Target, a phosphotransferase system lactose/cellobiose-specific IIB subunit from Chloroflexota: MAHKVILVSCVSGTATAETTAAKIRKIAAERKWDVSVKVAEFRKLKEAVPGCDVLVQIAPSDPTDYGIPKISGVPFLTGFELDETIETLDKIIKAESPKEPEKTD

Starting minibinder, 79 residues: SMREQLRAVREHMEAFRAEALRIAKSPRDKRRVERAYRRARREIMRQARREGFAGEEDAVARMMPLFELRVAELLAADN

Structure prediction before any mutation:
């Protein structure tokens, strides 16, 4: 099982993303996920994506495809569908690195 | 302008509301989201009117975290 990197971001500064990242780190410890959790500011998000395996984003108005799986971070704030969101993360963390169509150096 | 800055904040709040409502499954949970949204929006917009911002990006960056975390706080208390 390869180490995975979870990238967390919001539409704003970093405060909401840091709160969400802290929750994810706690869940990762409980579930014994072999992961790192990083936070990126929205304006620096595209440059933060390389090397990351999944984006948890609190930016409902952002339609951008960053080239990695993206899930809403809103459940971590509201509590609704939180268990389902954690299971989605679990599946992504445990999946073999999929066919990334192209990563030309 | 202040008007454009406040509009930008409101637009982001509305996008958050729409997503939170979509995720809340039941009519009861949707009503809880709506109540938290209305209160948080009122409080944060009152504060925003008293702030000076460098621009729209600055206004969103400073106000949205307060709004988002306030919504979360109100929903937890309403549990």
């Amino acid at each position: 099982m390869a180490h995975k990197v979870i990238l967390v971001s919001c539409v704003s500064g970093t405060a909401t993303a840091e709160t969400t990242a802290a929750k994810i780190r706690k869940i990762a410890a409980e579930r014994k996920w072999d992961v790192s959790v990083k936070v990126a500011e929205f304006r620096k998000l595209k440059e933060a994506v390389p090397g990351c395996d999944v984006l948890v984003q609190i930016a409902p108005s952002d339609p951008t495809d960053y080239g990695i799986p993206k899930i809403s971070g809103v459940p971590f704030l509201t509590g609704f569908e939180l268990d389902e969101t954690i299971e989605t993360l679990d599946k992504i963390i445990k999946a073999e690195s999929p066919k990334e169509p192209e990563k030309t150096d | 302008s202040m008007r454009e800055q406040l509009r930008a904040v409101r637009e982001h709040m509305e996008a958050f509301r729409a997503e939170a409502l979509r995720i809340a499954k039941s009519p009861r949970d949707k009503r809880r989201v709506e109540r938290a949204y209305r209160r948080a929006r009122r409080e944060i917009m009152r504060q925003a009117r008293r702030e000076g911002f460098a621009g729209e990006e600055d206004a969103v960056a400073r106000m949205m975290p307060l709004f988002e975390l306030r919504v979360a706080e109100l929903l937890a208390a309403d549990n």

The site on the target combined a loop bearing V11, S12 and G13, the adjoining helix with A15, T16 and T19, and a largely nonpolar stretch of V74, P75, L77, T78 and F80. Around these lay I58, P60, S61, S72 and the charged R43 and E81. The binder met this surface mainly with its first and third helices, while its second helix and the preceding loop gathered around the target's F80.

All structures and changes in binding described here were computed, and none was measured. Each design was built on the best one so far, the incumbent, and compared with it. Replacements always refer to the binder.

## Design 1: S26R and A61D

The binder's loop residue S26 had no steady contact with the target, while A61, in helix 3, made a backbone-to-backbone hydrogen bond with the target's G13. With S26R and A61D, predicted affinity was much higher, and this design became the incumbent.

R26 remained free of lasting contacts. D61 lay against the target's S12 and formed a salt bridge with its R43, displacing the binder's E57 as partner. A well-placed carboxylate beside this arginine was the likelier source of the gain, although the replacements were not tested separately.

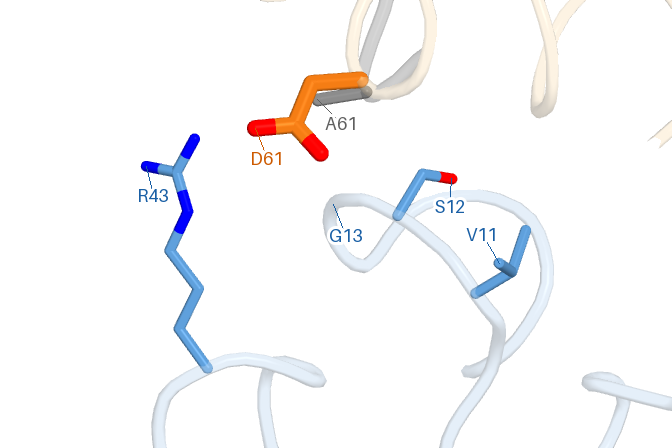
A61D is shown near the target's V11, S12, G13 and R43, with the old side chain gray, the new one orange and target residues blue. These views use one predicted model apiece and draw its polar contacts as dashes; some don't hold up in repeat predictions, and the text doesn't count them.

## Design 2: A15E and E68A

A15, in helix 1, only grazed the target's P60 and S61. E68, in helix 3, rested on the target's T16 and hydrogen-bonded to it. Predicted binding was far weaker after A15E and E68A, and the incumbent stood.

The complex could not be modelled with confidence, so new contacts were unknown. Removing the hydrogen bond to T16 was a plausible cause, but so was placing a larger, charged side chain at position 15.

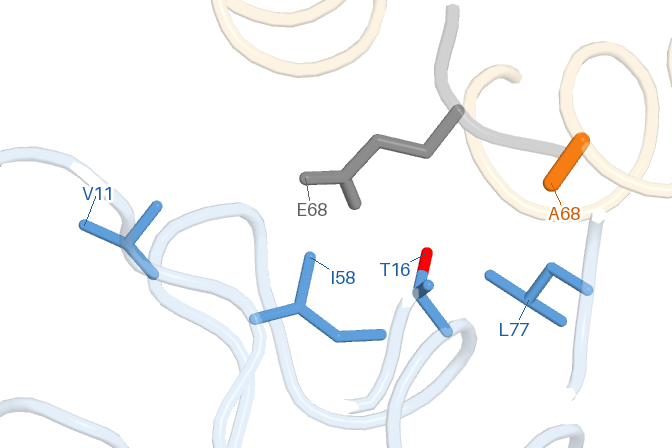
E68A is shown with the target's V11, T16, I58 and L77.

## Design 3: L75I

L75, near the end of helix 3, lay against the target's T78 and F80. On its own, L75I was expected to enhance affinity, and it was carried forward.

I75 touched the same residues, so a change of partners did not explain the gain. Isoleucine has the volume of leucine but branches closer to the backbone, and that shape may have fitted this patch more snugly.

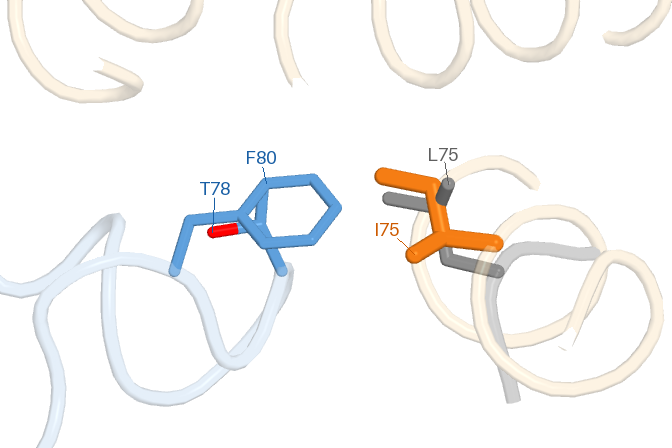
L75I is shown beside the target's T78 and F80.

## Design 4: M64K

The helix 3 residue M64 leaned on the target's V11. M64K lowered predicted affinity and was discarded.

K64 still reached V11. Lysine can imitate methionine along its hydrocarbon stem, but it ends in a charge that prefers water or an acidic partner. Valine offers neither, which probably made lysine the poorer neighbour.

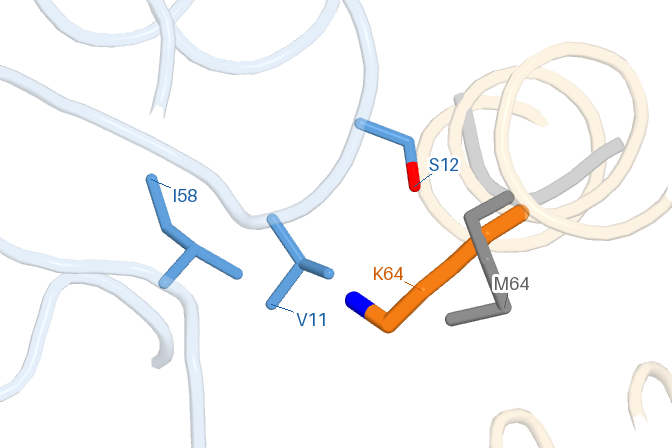
M64K is shown with the target's V11, S12 and I58.

## Design 5: D29M and L69N

D29, in helix 2, bordered the target's F80, and L69, in helix 3, covered the target's T19. The combination of D29M and L69N gave weaker predicted binding, and neither was kept.

M29 stayed on F80, but N69 held no steady contact. Elsewhere, the binder's E57 met the target's R43 and its P65 met the target's A15, without making up the deficit. Lost nonpolar cover over T19 may have contributed, though the methionine could equally have been at fault.

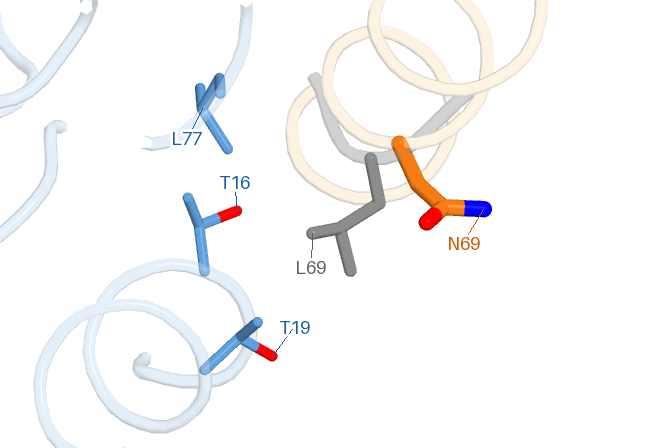
L69N is shown near the target's T16, T19 and L77.

## Design 6: K25P and D61A

The loop residue K25 lay on the target's E81 and formed a salt bridge with its E84. D61 sat against the target's S12 in the incumbent's model. K25P with D61A was expected to reduce affinity sharply, so the incumbent remained.

P25 touched F80 instead of the glutamates, and A61 only brushed S12 and G13. The binder's E57 resumed its salt bridge with R43. The loss agreed with a role for D61, but proline also removed a positive charge beside acidic target residues and would have restricted the loop.

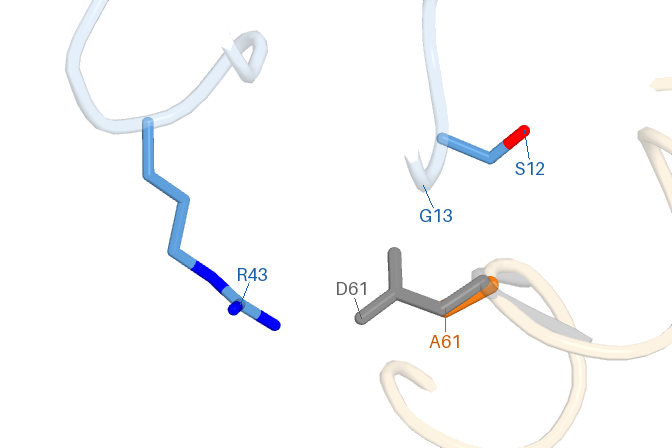
D61A is shown with the target's S12, G13 and R43.

## Design 7: D61G and A72I

Both positions lay in helix 3, D61 against the target's S12 and A72 against its L77. Predicted affinity was much lower with D61G and A72I, and the pair was set aside.

G61 kept only a faint contact with S12, while I72 remained on L77. Glycine removed the carboxylate and tends to loosen helices, and isoleucine may have crowded a space suited to alanine. Both designs that gave up D61 had large predicted losses, though each carried another replacement.

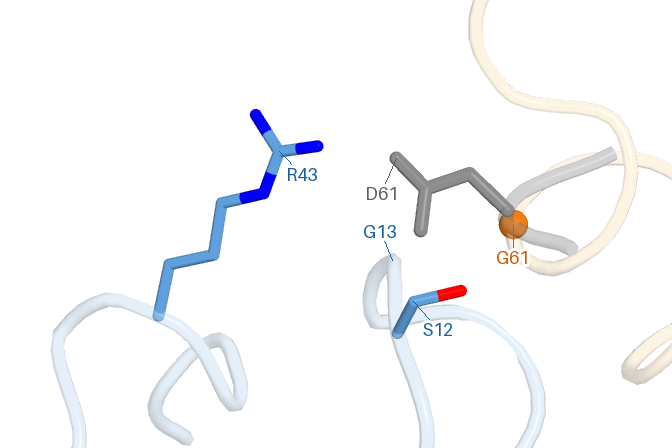
D61G is shown near the target's S12, G13 and R43.

## Design 8: E19D

E19, in helix 1, stretched across the target's P60 and V74 and hydrogen-bonded to its S72. Shortening it by E19D weakened predicted binding, and glutamate was retained.

D19 preserved the hydrogen bond and the contact with P60, but no longer reached V74. Since the charge was unchanged, the extra methylene of glutamate appeared to matter, supplying nonpolar contact on the way to a polar partner.

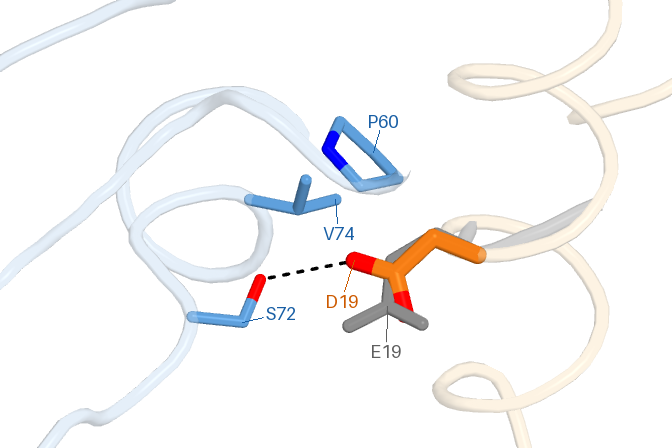
E19D is shown with the target's P60, S72 and V74.

## Design 9: F16Y and E19D

F16, in helix 1, nestled among the target's I58, V74 and L77, next to E19 on P60, V74 and S72. Together, F16Y and E19D were expected to reduce affinity, and the incumbent was unchanged.

Y16 kept the same neighbours, whereas D19 touched only P60. Helix 3 gained contacts with the target's G13, A15 and R43 but lost others with V11, T19 and L77. The tyrosine hydroxyl may have disturbed the seating, yet E19D alone had already lowered predicted affinity, so no separate cost could be assigned to it.

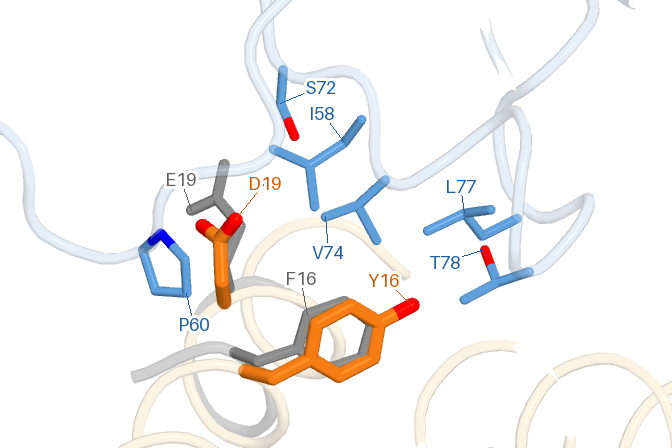
F16Y and E19D are shown among the target's I58, P60, S72, V74, L77 and T78.

## Design 10: A20L

A20, in helix 1, made only glancing contact with the target's V74 and T78. Predicted affinity was lower for A20L, which was not adopted.

L20 engaged those residues no more closely, although the binder's I23 picked up a contact with F80. The contacts did not explain the loss. The apparent gap may simply have been the wrong shape for leucine.

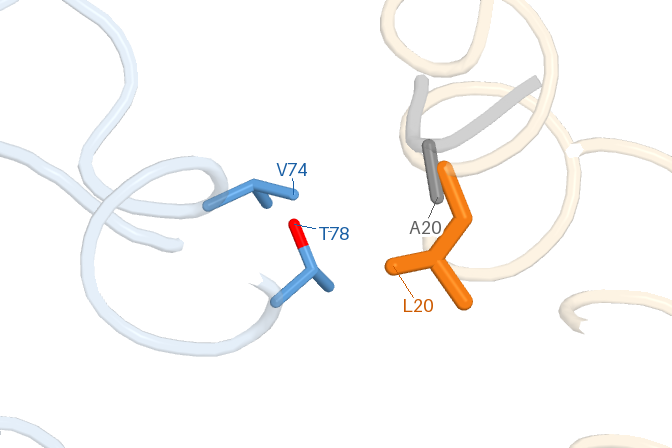
A20L is shown beside the target's V74 and T78.

## Design 11: R32K and L69T

R32, in helix 2, flanked the target's F80, and L69 lay on the target's T19. With R32K and L69T, predicted binding was about the same, and the incumbent kept its place.

K32 stayed against F80, as another long, basic side chain might. T69 had no steady contact, while the binder's E68 gained one with the target's L77. Unless the replacements offset each other, the contact with T19 was dispensable, which cast doubt on its loss as the explanation for design 5.

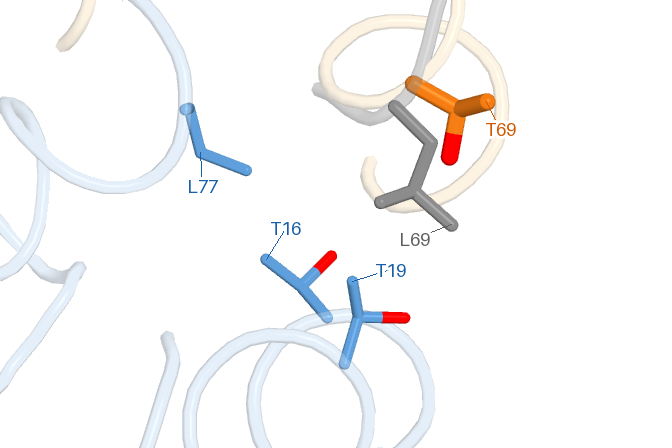
L69T is shown with the target's T16, T19 and L77.

## Design 12: A24I and I75W

The loop residue A24 touched the target's F80, and I75 met both T78 and F80. Enlarging them through A24I and I75W made predicted binding far weaker, and both were dropped.

Both new side chains touched F80, and W75 hydrogen-bonded to the backbone of T78. The binder's A20 and I23 also met F80, and K25 gained a backbone hydrogen bond to E81. However, its F16 lost the target's L77, E19 lost V74, and I23 lost E81. Added bulk around F80 probably shifted helix 1 out of its seat.

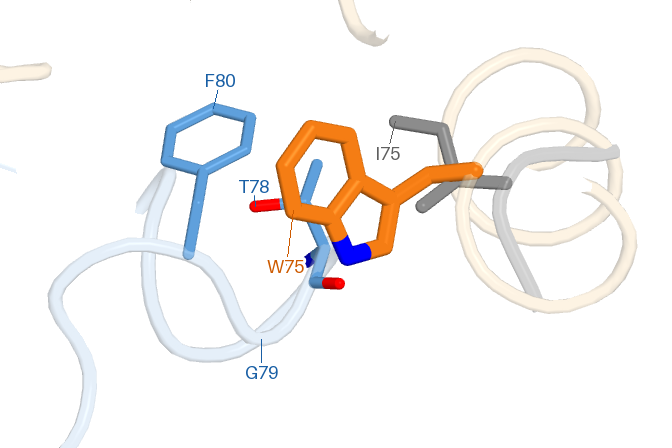
I75W is shown near the target's T78, G79 and F80.

## Design 13: I23T and D29E

I23, at the end of helix 1, touched the target's V74, P75 and E81, while D29 bordered its F80. I23T and D29E gave higher predicted affinity, making this design the incumbent.

T23 kept P75 and E81 but released V74, and E29 stayed on F80. The binder's K25 now formed a salt bridge with E81 instead of merely resting on it, and L69 gained the target's A15. A smaller, polar threonine may have suited the edge beside E81, or the longer glutamate may have lain better along the F80 ring; their shares could not be separated.

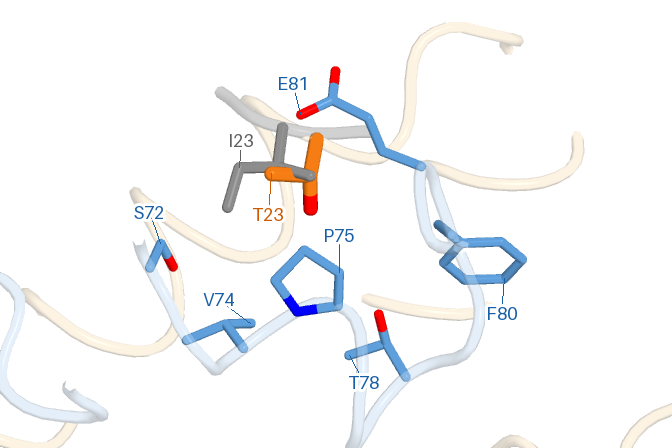
I23T is shown with the target's S72, V74, P75, T78, F80 and E81.

## Design 14: E19K and I75L

E19 spanned the target's P60, V74 and S72, and I75 lay on its T78 and F80. E19K with I75L was expected to reduce affinity greatly, and the incumbent held.

No reliable arrangement of the complex emerged. I75L undid the predicted gain of design 3, while lysine reversed the charge at position 19 and could not accept a hydrogen bond from S72. Both probably contributed.

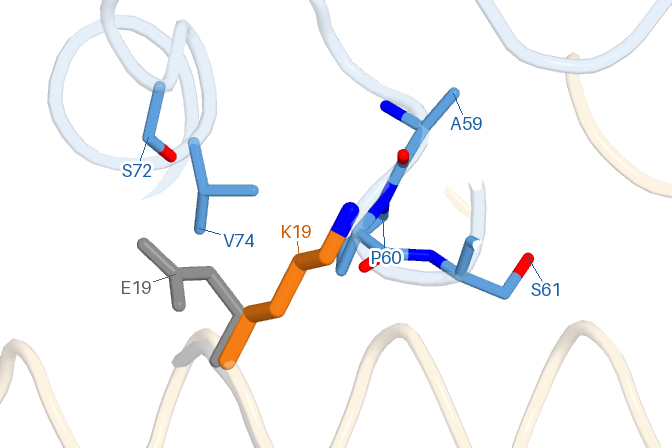
E19K, laid onto the earlier design's pose, is shown with the target's A59, P60, S61, S72 and V74.

## Design 15: E19Y and V60L

E19 was hydrogen-bonded to the target's S72 and lay over P60 and V74, while V60, in helix 3, made a backbone hydrogen bond to the target's S12. Predicted binding weakened with E19Y and V60L, and neither was carried forward.

Y19 spread over P60, S72, V74 and P75 without the hydrogen bond, and L60 scarcely reached S12. The binder's T23 moved from P75 to F80, and R32 left F80. Broader aromatic contact apparently failed to repay the lost hydrogen bonds.

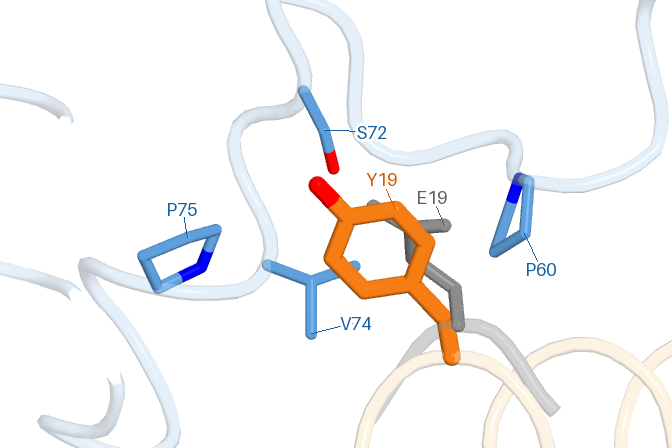
E19Y is shown against the target's P60, S72, V74 and P75.

## Design 16: E19Y and R32A

Here E19Y, at the position facing the target's P60, V74 and S72, was paired with R32A, at a position flanking its F80. Predicted affinity was far lower, and the incumbent stayed.

Y19 covered P60, S72 and V74, again without the hydrogen bond, and the binder's A15 settled on P60. A32 still touched F80 but offered much less surface than arginine. The larger loss than in design 15 suggested that length mattered at position 32, although tyrosine was never tested alone.

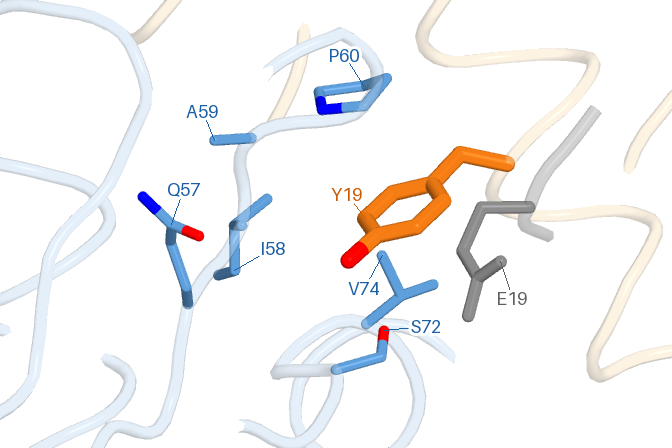
E19Y is shown with the target's Q57, I58, A59, P60, S72 and V74.

## What the target favored

The best design overall was design 13, carrying S26R, A61D, L75I, I23T and D29E. Its interface was modelled with confidence, and its predicted affinity was much higher than that of the starting binder.

Final sequence: SMREQLRAVREHMEAFRAEALRTAKRPREKRRVERAYRRARREIMRQARREGFAGEEDAVDRMMPLFELRVAELIAADN

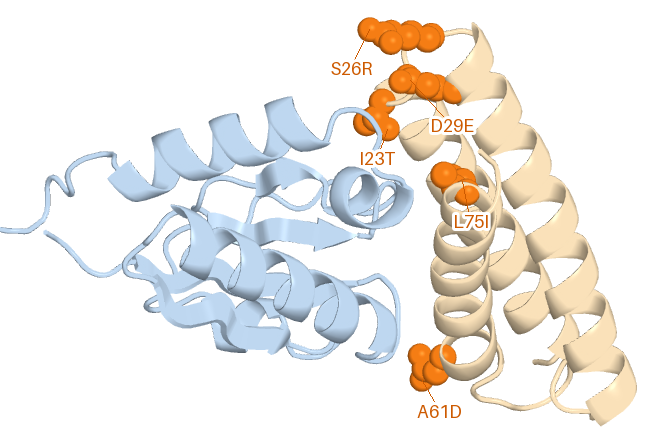
The whole final complex is shown with the target pale blue, the binder pale orange and side chains that differ from the start as orange spheres.

The predictions favored a nonpolar centre held by precisely placed polar groups. In the binder's helix 1, F16 lay on the target's I58, V74 and L77, and position 19 was best served by glutamate, long enough to cover V74 while bonding to S72. In helix 3, the preferred residues were aspartate at 61 near R43, methionine over lysine at 64 against V11, and isoleucine over leucine at 75 against T78 and F80. The hydrogen bonds from the binder's V60 to S12 and E68 to T16 appeared worth preserving, while position 69 seemed more tolerant.

Around the target's F80 and E81, the predictions favored T23 and E29 as a pair, with lysine at 25 and a long, basic side chain at 32. They argued against shortening E19 and against leucine at 20. Less directly, because the replacements came in pairs, they disfavored lysine or tyrosine at 19, loss of the carboxylate at 61, and added bulk at 24, 72 and 75.